The target is bacterial thioredoxin: MSDLIKHATEKTFEAEVLKSELPVLVDYWAPWCGPCKAIAPLLEEASRDYEGRIHVVKVDVQDHPEVAAKFGIRGIPTLMVFKNGEAVATKVGAVNKTQLTGFIDESI

The starting antibody Fv, with its heavy and light chains each numbered sequentially: VH: QVQLQQSGPRLVRPSQTLSLTCAISGDSVSDSVVEWSWIRQSPSRGLEWLGRTFYNNPWDDDYAVSVKSRITVNPDTSRNQFTLQLNSVTPEDTALYYCARGTYSSDFSSPYFDYWGQGTLVTVSS VL: QSALTQPASVSGSPGQSITISCTGTSSDGIFRDYVSWYQQHPDKAPKVLLYEATKRASGVSSRFSGSKSGNTASLTISGLQAEDQADYHCSSPGRDPLIVFGGGTKLTVL

In silico complex, binder last:
């Protein structure tokens, strides 16, 4: 697990996501979610490739369901980009690398 | 039509390895939008999920902690099947064993099991 | 013990409605929105009835419906028929094991 990717909790989400000076890519996931595991390597790669331009944050929705509910998460995996404390883009479902990089580039 | 056909021995001696096979027709074991699980059933424990394998560039697996040190679930693409190996069995492993396909809706990735094998009653005794 | 609690048995007469509960605990991290329900007749494999708490699997009669509230999901069978006599299992994702089953409920149709 990369030290570039942070795991936010209900208590740390505001500081790590909403008050971030960089755009934040948030991955909502759970341990039982097979497709969530499929995109994990892509997120590790993105955290390195976009270092200094975005932060990558993961939220375990099984441990922190209140965060998922607050942002209307109905399915996982879900990717969400935050800029200046606001959700500006959402992508539901697993993605390949081209889809992931396109989603990030379009949103930042 | 997806069908899961189980095979394997019905009697295994303590300390040996329980080995079961689940042959798949109507789908591929490498189908990237499903997962393949083993589930067992006994009167004292009910239904008990043991583990899964699924295609994830290339393969990934997850196992219940209670059996994690003894279990392996392996895909076999050439025969379109997947197997259960459970090492060092004891009489507590006596159960009716099922293989099952886990599937998802497009919006959720929590599996539900839409196809099951016929079940194999495995007795562990001397 | 099971992280999902079901009544051991329920009974009803033909034509009645019955409800089977499936209750998790907060310590197990169970999401009620992901509960699935299975029907199992004697000597048969389970058959999925509902998924995502309320959605019917393909080919399942509308007499089977699901609901959720708090940490409880419920299966309701309306217009009870003799062939509904079976065991009913709920299931939910968890952390360990990743898939949890309830203890099962035996439905008797009187």
């Amino acid at each position: 697990m990369s030290d570039l990717i942070k795991h936010a909790t209900e208590k740390t989400f505001e500081a790590e996501v909403l008050k971030s000076e960089l755009p934040v890519l948030v991955d909502y996931w759970a341990p039982w979610c097979g497709p969530c595991k499929a995109i994990a390597p892509l997120l590790e790669e993105a955290s390195r490739d976009y270092e200094g331009r975005i932060h990558v944050v993961k939220v375990d929705v099984q441990d922190h369901p209140e965060v998922a509910a607050k942002f209307g998460i109905r399915g996982i995996p879900t990717l969400m980009v935050f800029k200046n404390g606001e959700a500006v883009a959402t992508k539901v479902g697993a993605v390949n690398k081209t889809q992931l990089t396109g989603f990030i580039d379009e949103s930042i | 039509q997806v069908q899961l056909q189980q095979s394997g021995p019905r009697l295994v001696r303590p300390s040996q390895t329980l080995s079961l096979t689940c042959a798949i027709s109507g789908d591929s074991v490498s189908d990237s939008v499903v997962e393949w699980s083993w589930i067992r059933q006994s009167p004292s424990r009910g239904l008990e999920w043991l583990g899964r394998t699924f295609y994830n560039n290339p393969w990934d697996d997850d196992y219940a902690v209670s059996v994690k040190s003894r279990i392996t679930v392996n895909p076999d693409t050439s025969r379109n099947q997947f197997t259960l190996q459970l090492n060092s069995v004891t009489p507590e492993d006596t159960a009716l064993y099922y293989c099952a396909r886990g599937t998802y809706s497009s919006d959720f990735s929590s599996p539900y099991f839409d196809y099951w094998g016929q079940g194999t009653l495995v007795t562990v005794s001397s | 013990q099971s992280a999902l609690t079901q009544p051991a048995s329920v009974s009803g007469s033909p034509g009645q409605s019955i409800t089977i509960s499936c209750t998790g605990t907060s310590s197990d991290g169970i999401f009620r929105d992901y509960v699935s329900w299975y029907q199992q007749h004697p000597d048969k494999a389970p058959k999925v009835l509902l998924y995502e708490a309320t959605k019917r699997a393909s080919g399942v009669s509308s007499r089977f419906s699901g609901s959720k509230s708090g940490n409880t999901a419920s299966l309701t069978i309306s217009g009870l028929q003799a062939e509904d006599q079976a065991d009913y299992h709920c299931s939910s994702p968890g952390r360990d094991p990743l898939i949890v089953f309830g203890g099962g409920t035996k439905l008797t149709v009187l």

All structures and outcomes here are computed predictions, and none has been tested at the bench.

Step 1 tests heavy S109V with light G94S, a pair that hurts predicted binding. In CDR-H3, heavy S109 rests against target C33 and P35 and hydrogen bonds to the backbone of target I76. Valine keeps that packing and extends it to target I76 and P77, but has no hydroxyl to make the bond. Light position 94, in CDR-L3, only grazes target W32 and Q62 with either residue. The lost hydrogen bond is the likelier cause, though the substitutions are not separated. The starting design remains the parent.

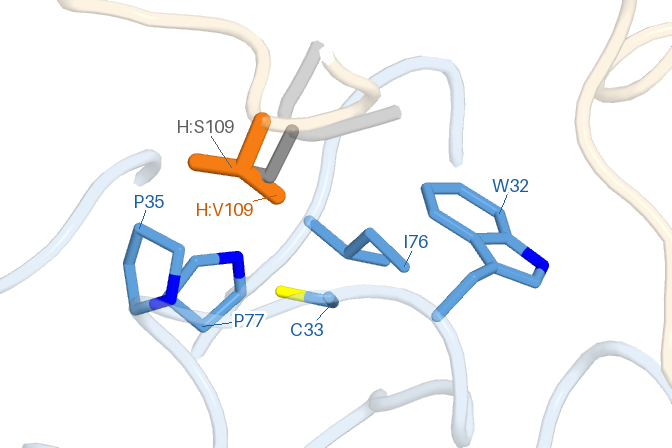
Heavy S109V, with the old side chain in gray, the new one in orange, and target W32, C33, P35, I76 and P77 in blue. Here and below, any dashes link polar atoms that lie close in one sampled model; the text goes by what most predictions agree on, which may be fewer bonds.

In step 2, the effect of light P93L and light L98I on predicted binding is a large reduction. In the parent, both CDR-L3 residues lie against target W32, and light L98 also meets target P31. The variant cannot be placed on the target with confidence, so there are no new contacts to read. Replacing a rigid proline may reshape the loop, and a beta-branched isoleucine may fit poorly where leucine sat. Neither substitution is kept.

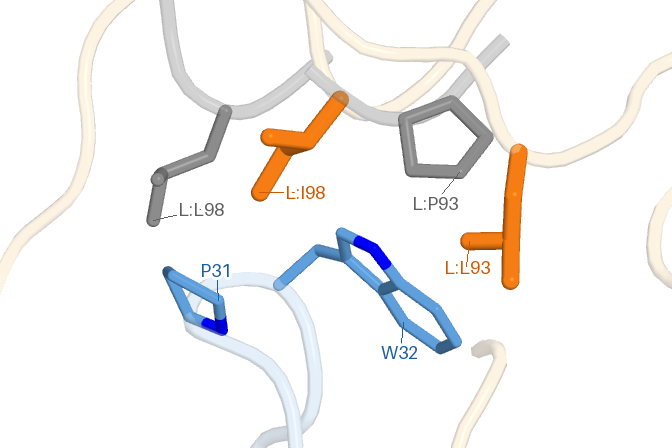
Light P93L and L98I, shown with target P31 and W32.

In step 3, the variant with heavy F108W and heavy S109N is predicted to perform better than the parent. Heavy F108 covers target R74 and G75. The larger tryptophan spreads along that loop from I73 to I76 and hydrogen bonds to the backbone of target R74, something a phenyl ring cannot do. Asparagine at heavy 109 gives up target C33 but keeps the P35 contact and the bond to the I76 backbone. The added contacts point to the tryptophan, although the gain belongs to the pair. Both go into the new parent.

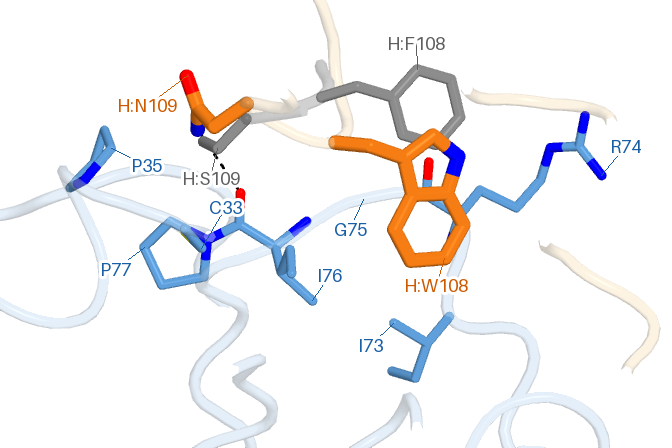
Heavy F108W and S109N beside target C33, P35 and the stretch from I73 to P77.

Step 4 installs heavy D107T, and the result is expected to be an equivalent binder. This CDR-H3 residue bonds to target I76 backbone to backbone, so threonine can do the job just as aspartate does. Elsewhere, heavy R52 gains a hydrogen bond to the backbone of target P31 and heavy Y104 reaches target G34, without any clear benefit. The parent keeps D107.

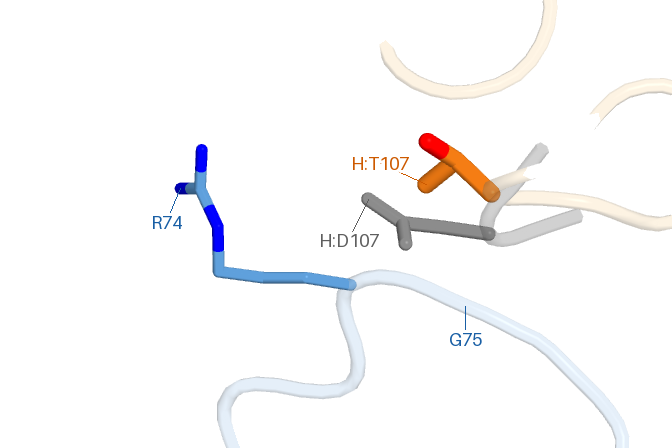
Heavy D107T, shown with target R74 and G75.

Step 5 evaluates light Y34L, which helps predicted binding. This CDR-L1 position sits against target W32 both before and after, so an aromatic ring is evidently not required. The smaller leucine may fit the indole more comfortably, with no hydroxyl to accommodate. Heavy R52 also bonds to the target P31 backbone and heavy Y104 meets target G34, but the same gains bring no improvement in step 4, making them a weak explanation. As the only substitution, light Y34L earns the credit and is carried forward.

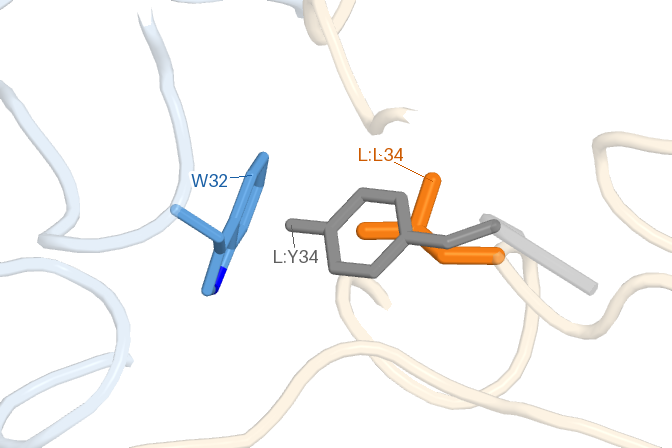
Light Y34L next to target W32.

Step 6 returns to heavy D107T, and its computed effect, judged against the updated parent, is neutral. The main-chain hydrogen bond to target I76 again survives. The same result in two backgrounds suggests that the negative charge here contributes little. The substitution is set aside.

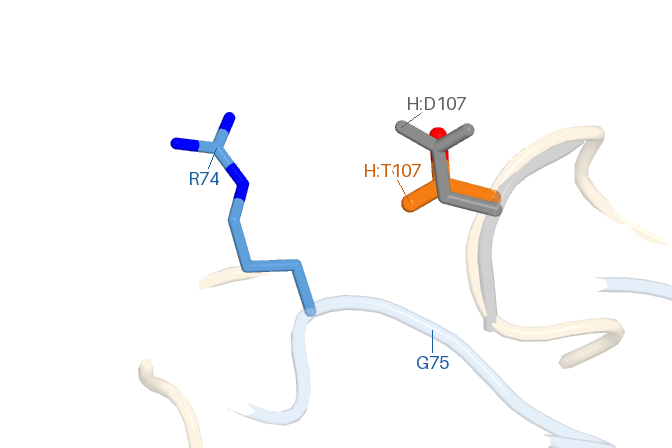
Heavy D107T near target R74 and G75.

In step 7, the variant carrying heavy D107Y and heavy N109V fares far worse than the parent in the prediction. Tyrosine loses the main-chain bond to target I76 and only brushes target R74 through I76. Valine stays on target P35 but, as in step 1, makes no bond to I76, so both polar links to that residue are gone.

The changes spread across the interface. Heavy R52 loses its bond to target P31, heavy R52 and F54 draw away from target K37, and heavy D60 and D61 make new contacts with that lysine. Since threonine is tolerated at heavy 107, one reading is that tyrosine's bulk displaces the loop and compounds the cost of the valine. The parent stands.

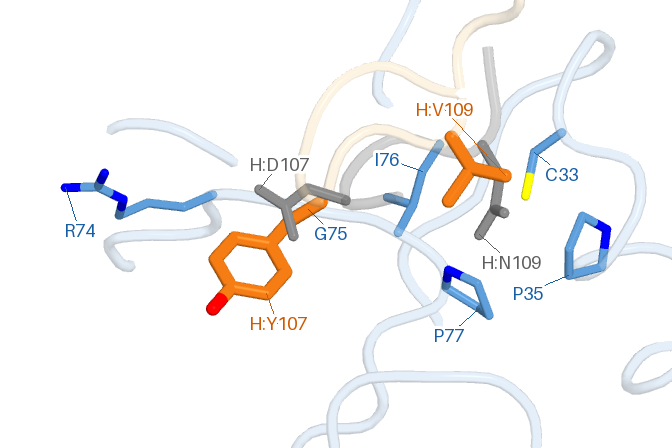
Heavy D107Y and N109V with target C33, P35 and R74 through P77.

With heavy D107N and heavy W108F installed in step 8, the Fv is predicted to be an inferior binder. Asparagine preserves the main-chain bond to target I76. Phenylalanine still touches target W32 and R74 through I76, but lacks the tryptophan's reach to I73 and its hydrogen bond to the R74 backbone. That makes the smaller ring the more plausible culprit, and both substitutions are dropped.

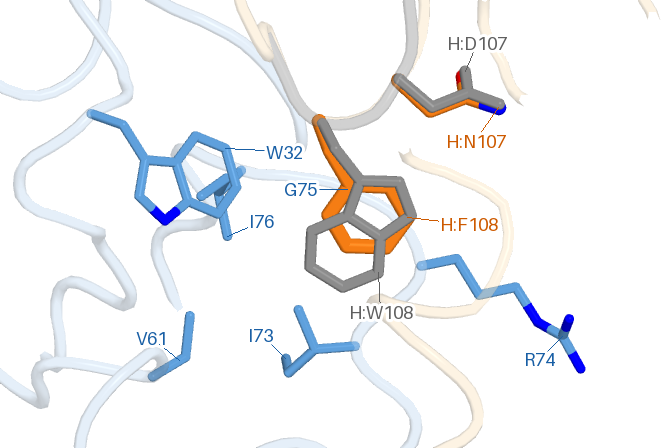
Heavy D107N and W108F with target W32, V61 and I73 through I76.

Step 9 tests heavy W108F with heavy N109S, which hurts modelled binding. This undoes step 3 in a parent that now has light L34. Serine regains target C33 and holds both P35 and the bond to the I76 backbone. Phenylalanine again loses target I73 and the R74 bond, and here the contact with target W32 too. Two different pairs containing W108F have now lost ground, strengthening the case for the indole. The parent is unchanged.

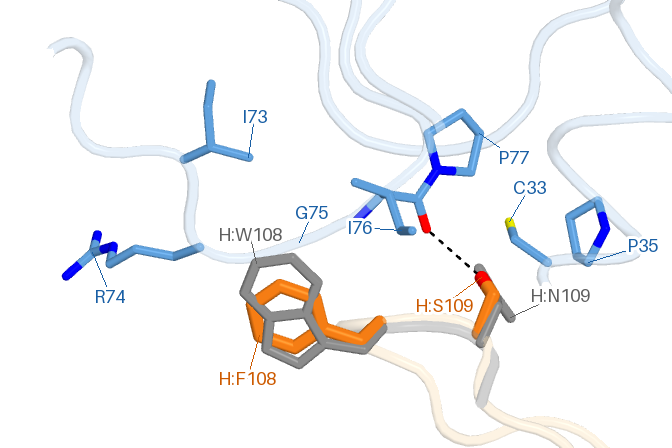
Heavy W108F and N109S beside target C33, P35 and I73 through P77.

In step 10, the predicted effect of heavy R52L and heavy Y104G is a reduction in binding. Heavy R52, in CDR-H2, lies against target W32 and hydrogen bonds to the backbones of P31 and W32, while heavy Y104, in CDR-H3, covers target G34 and P35. Neither replacement keeps a lasting contact, and the salt bridge from heavy D60 to target K37 also disappears. Removing the arginine does take a positive charge away from that lysine, but any relief seems outweighed by the combined losses. The pair is discarded.

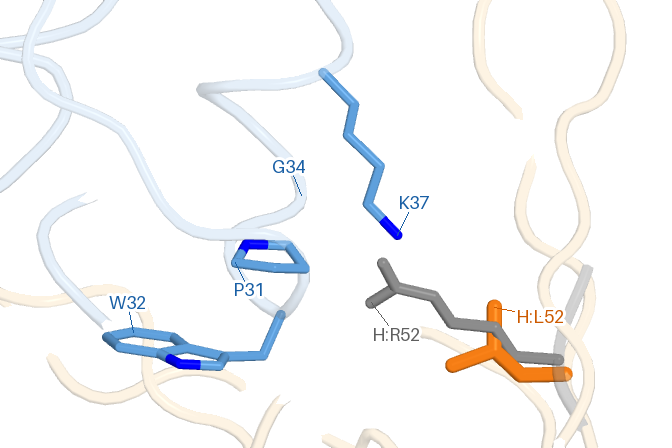
Heavy R52L with target P31, W32, G34 and K37.

In step 11, the variant with heavy N109S and light I30G is computed to perform on par with the parent. Serine keeps target P35 and the bond to the I76 backbone, and adds target C33. Glycine in CDR-L1 gives up the isoleucine's contacts with target V61 and P65, and the bridge between heavy D60 and target K37 is lost again. Unless the effects cancel, those contacts are dispensable and serine serves about as well as asparagine, which would place the loss in step 9 on W108F. Neither substitution is adopted.

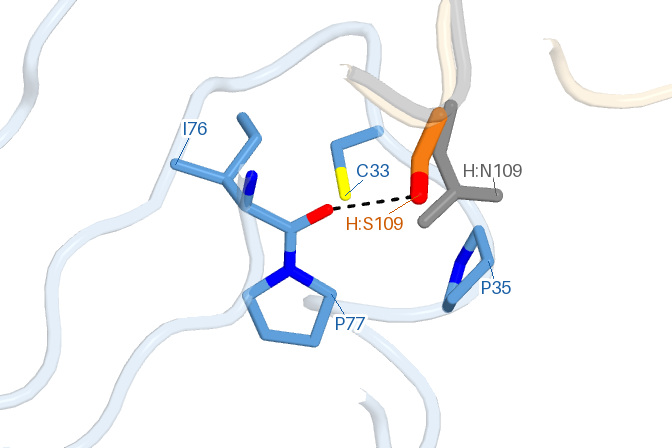
Heavy N109S among target C33, P35, I76 and P77.

Step 12 installs light R32I and light G94D, giving what is expected to be an equivalent binder. Light position 32, in CDR-L1, has no stable contact with the target as either residue. Aspartate at light 94 turns a glancing approach to target W32 and Q62 into a hydrogen bond with Q62. That bond may only repay the cost of stripping water from the two polar groups. The parent stays as it is.

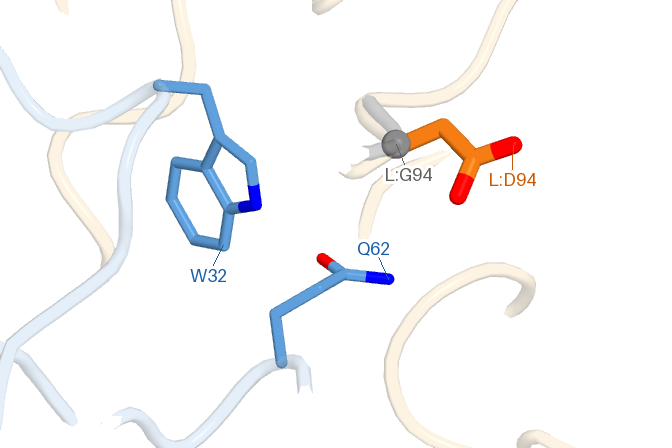
Light G94D beside target W32 and Q62.

Step 13 evaluates heavy N56M, which neither helps nor hurts predicted binding. The CDR-H2 asparagine touches target A38 and hydrogen bonds to the backbone of target K37. Methionine gives up the bond and lies along more of the same target helix, at G34, P35 and A38. It looks like an even trade of a polar contact for nonpolar surface, and N56 is retained.

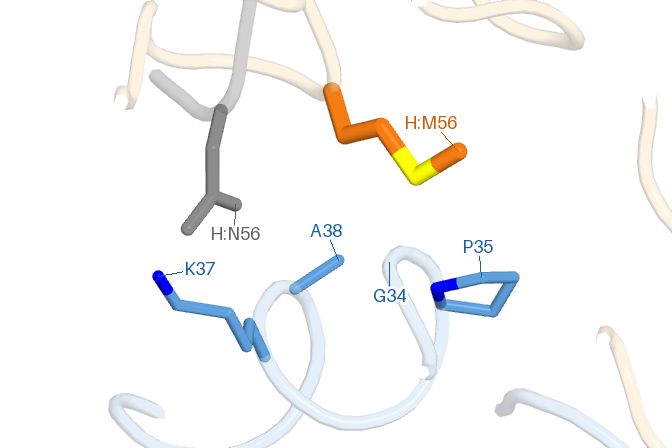
Heavy N56M with target G34, P35, K37 and A38.

In step 14, the effect of heavy V33D and heavy S106E on predicted binding is an improvement. Neither position, in CDR-H1 and CDR-H3 respectively, touches the target consistently before or after, so the contacts do not explain it. Both add negative charge, which might suit a site bearing target K37 and R74 from a distance, or they might alter how the loops sit. Both ideas are conjecture, and neither substitution can be credited alone. The two join the parent.

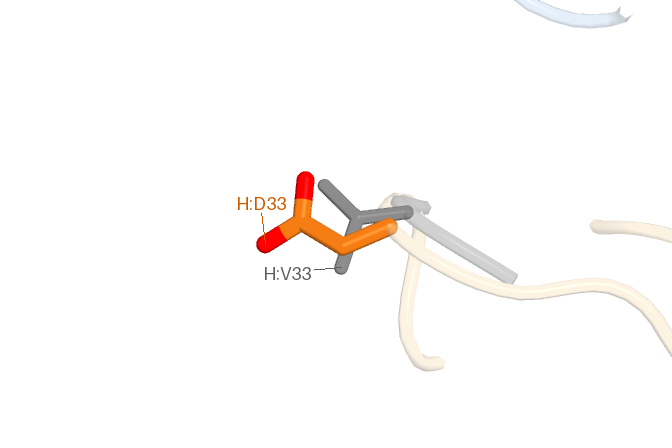
Heavy V33D, with no target residue near enough to be drawn.

In step 15, the variant with light D28T and light R95D performs on par with the parent in the prediction. Threonine in CDR-L1 loses only a faint touch on target P65. In CDR-L3, light R95 forms salt bridges with target D60 and D63, and aspartate replaces them with a like charge near both. Light R32 also comes close to the similarly charged target R74. These changes look unfavorable, and the contacts do not explain the lack of a penalty, though water may screen the charges. The parent is retained.

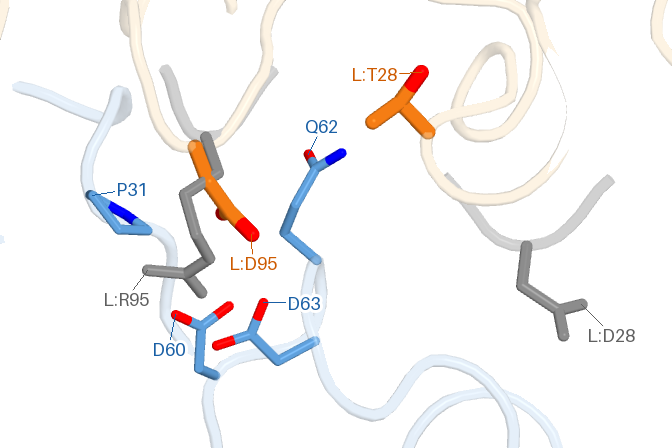
Light D28T and R95D with target P31, D60, Q62 and D63.

The best design overall is the one from step 14, carrying heavy V33D, S106E, F108W and S109N together with light Y34L. It is predicted to bind far better than the start, and its interface is modelled with confidence.

Its sequence is: VH: QVQLQQSGPRLVRPSQTLSLTCAISGDSVSDSDVEWSWIRQSPSRGLEWLGRTFYNNPWDDDYAVSVKSRITVNPDTSRNQFTLQLNSVTPEDTALYYCARGTYSEDWNSPYFDYWGQGTLVTVSS VL: QSALTQPASVSGSPGQSITISCTGTSSDGIFRDLVSWYQQHPDKAPKVLLYEATKRASGVSSRFSGSKSGNTASLTISGLQAEDQADYHCSSPGRDPLIVFGGGTKLTVL

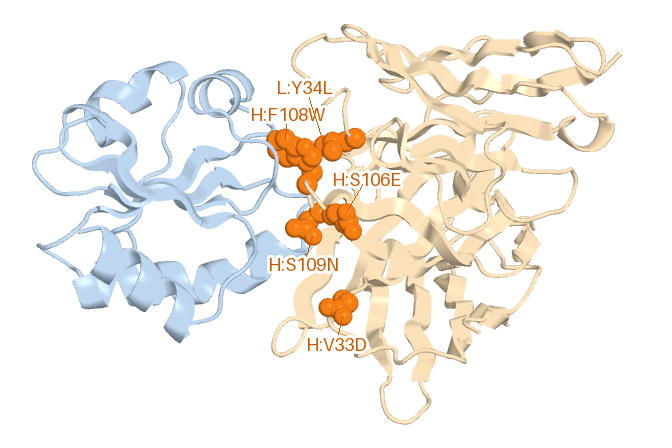
The whole final complex, with the target in pale blue, the binder in pale orange and the side chains that differ from the start as orange spheres.

Against this thioredoxin, the predictions favor a CDR-H3 that hydrogen bonds to the backbone of the target loop from I73 to I76. That means tryptophan at heavy 108, for its broad ring and hydrogen bond donor, and a small polar residue such as asparagine or serine at heavy 109. Heavy 107 works through its main chain and accepts aspartate or threonine. Valine at heavy 109, tyrosine at heavy 107 and a return to phenylalanine at heavy 108 all appear in losing pairs and are best avoided.

The predictions also favor a close fit around target W32, with leucine preferred to tyrosine at light 34 and with light P93 and L98 left in place. Heavy R52 supplies a long donor side chain to the target P31 and W32 backbone, heavy Y104 supplies a ring over target G34 and P35, and removing them together loses ground. Acidic residues at heavy 33 and 106 are favored as a pair, for reasons the contacts leave open. Heavy 56 and light 28, 30, 32, 94 and 95 look more forgiving, so a hydrogen bond or salt bridge at such positions appears to matter less than preserving the fit around target W32 and the bonds to the backbone of target R74 and I76.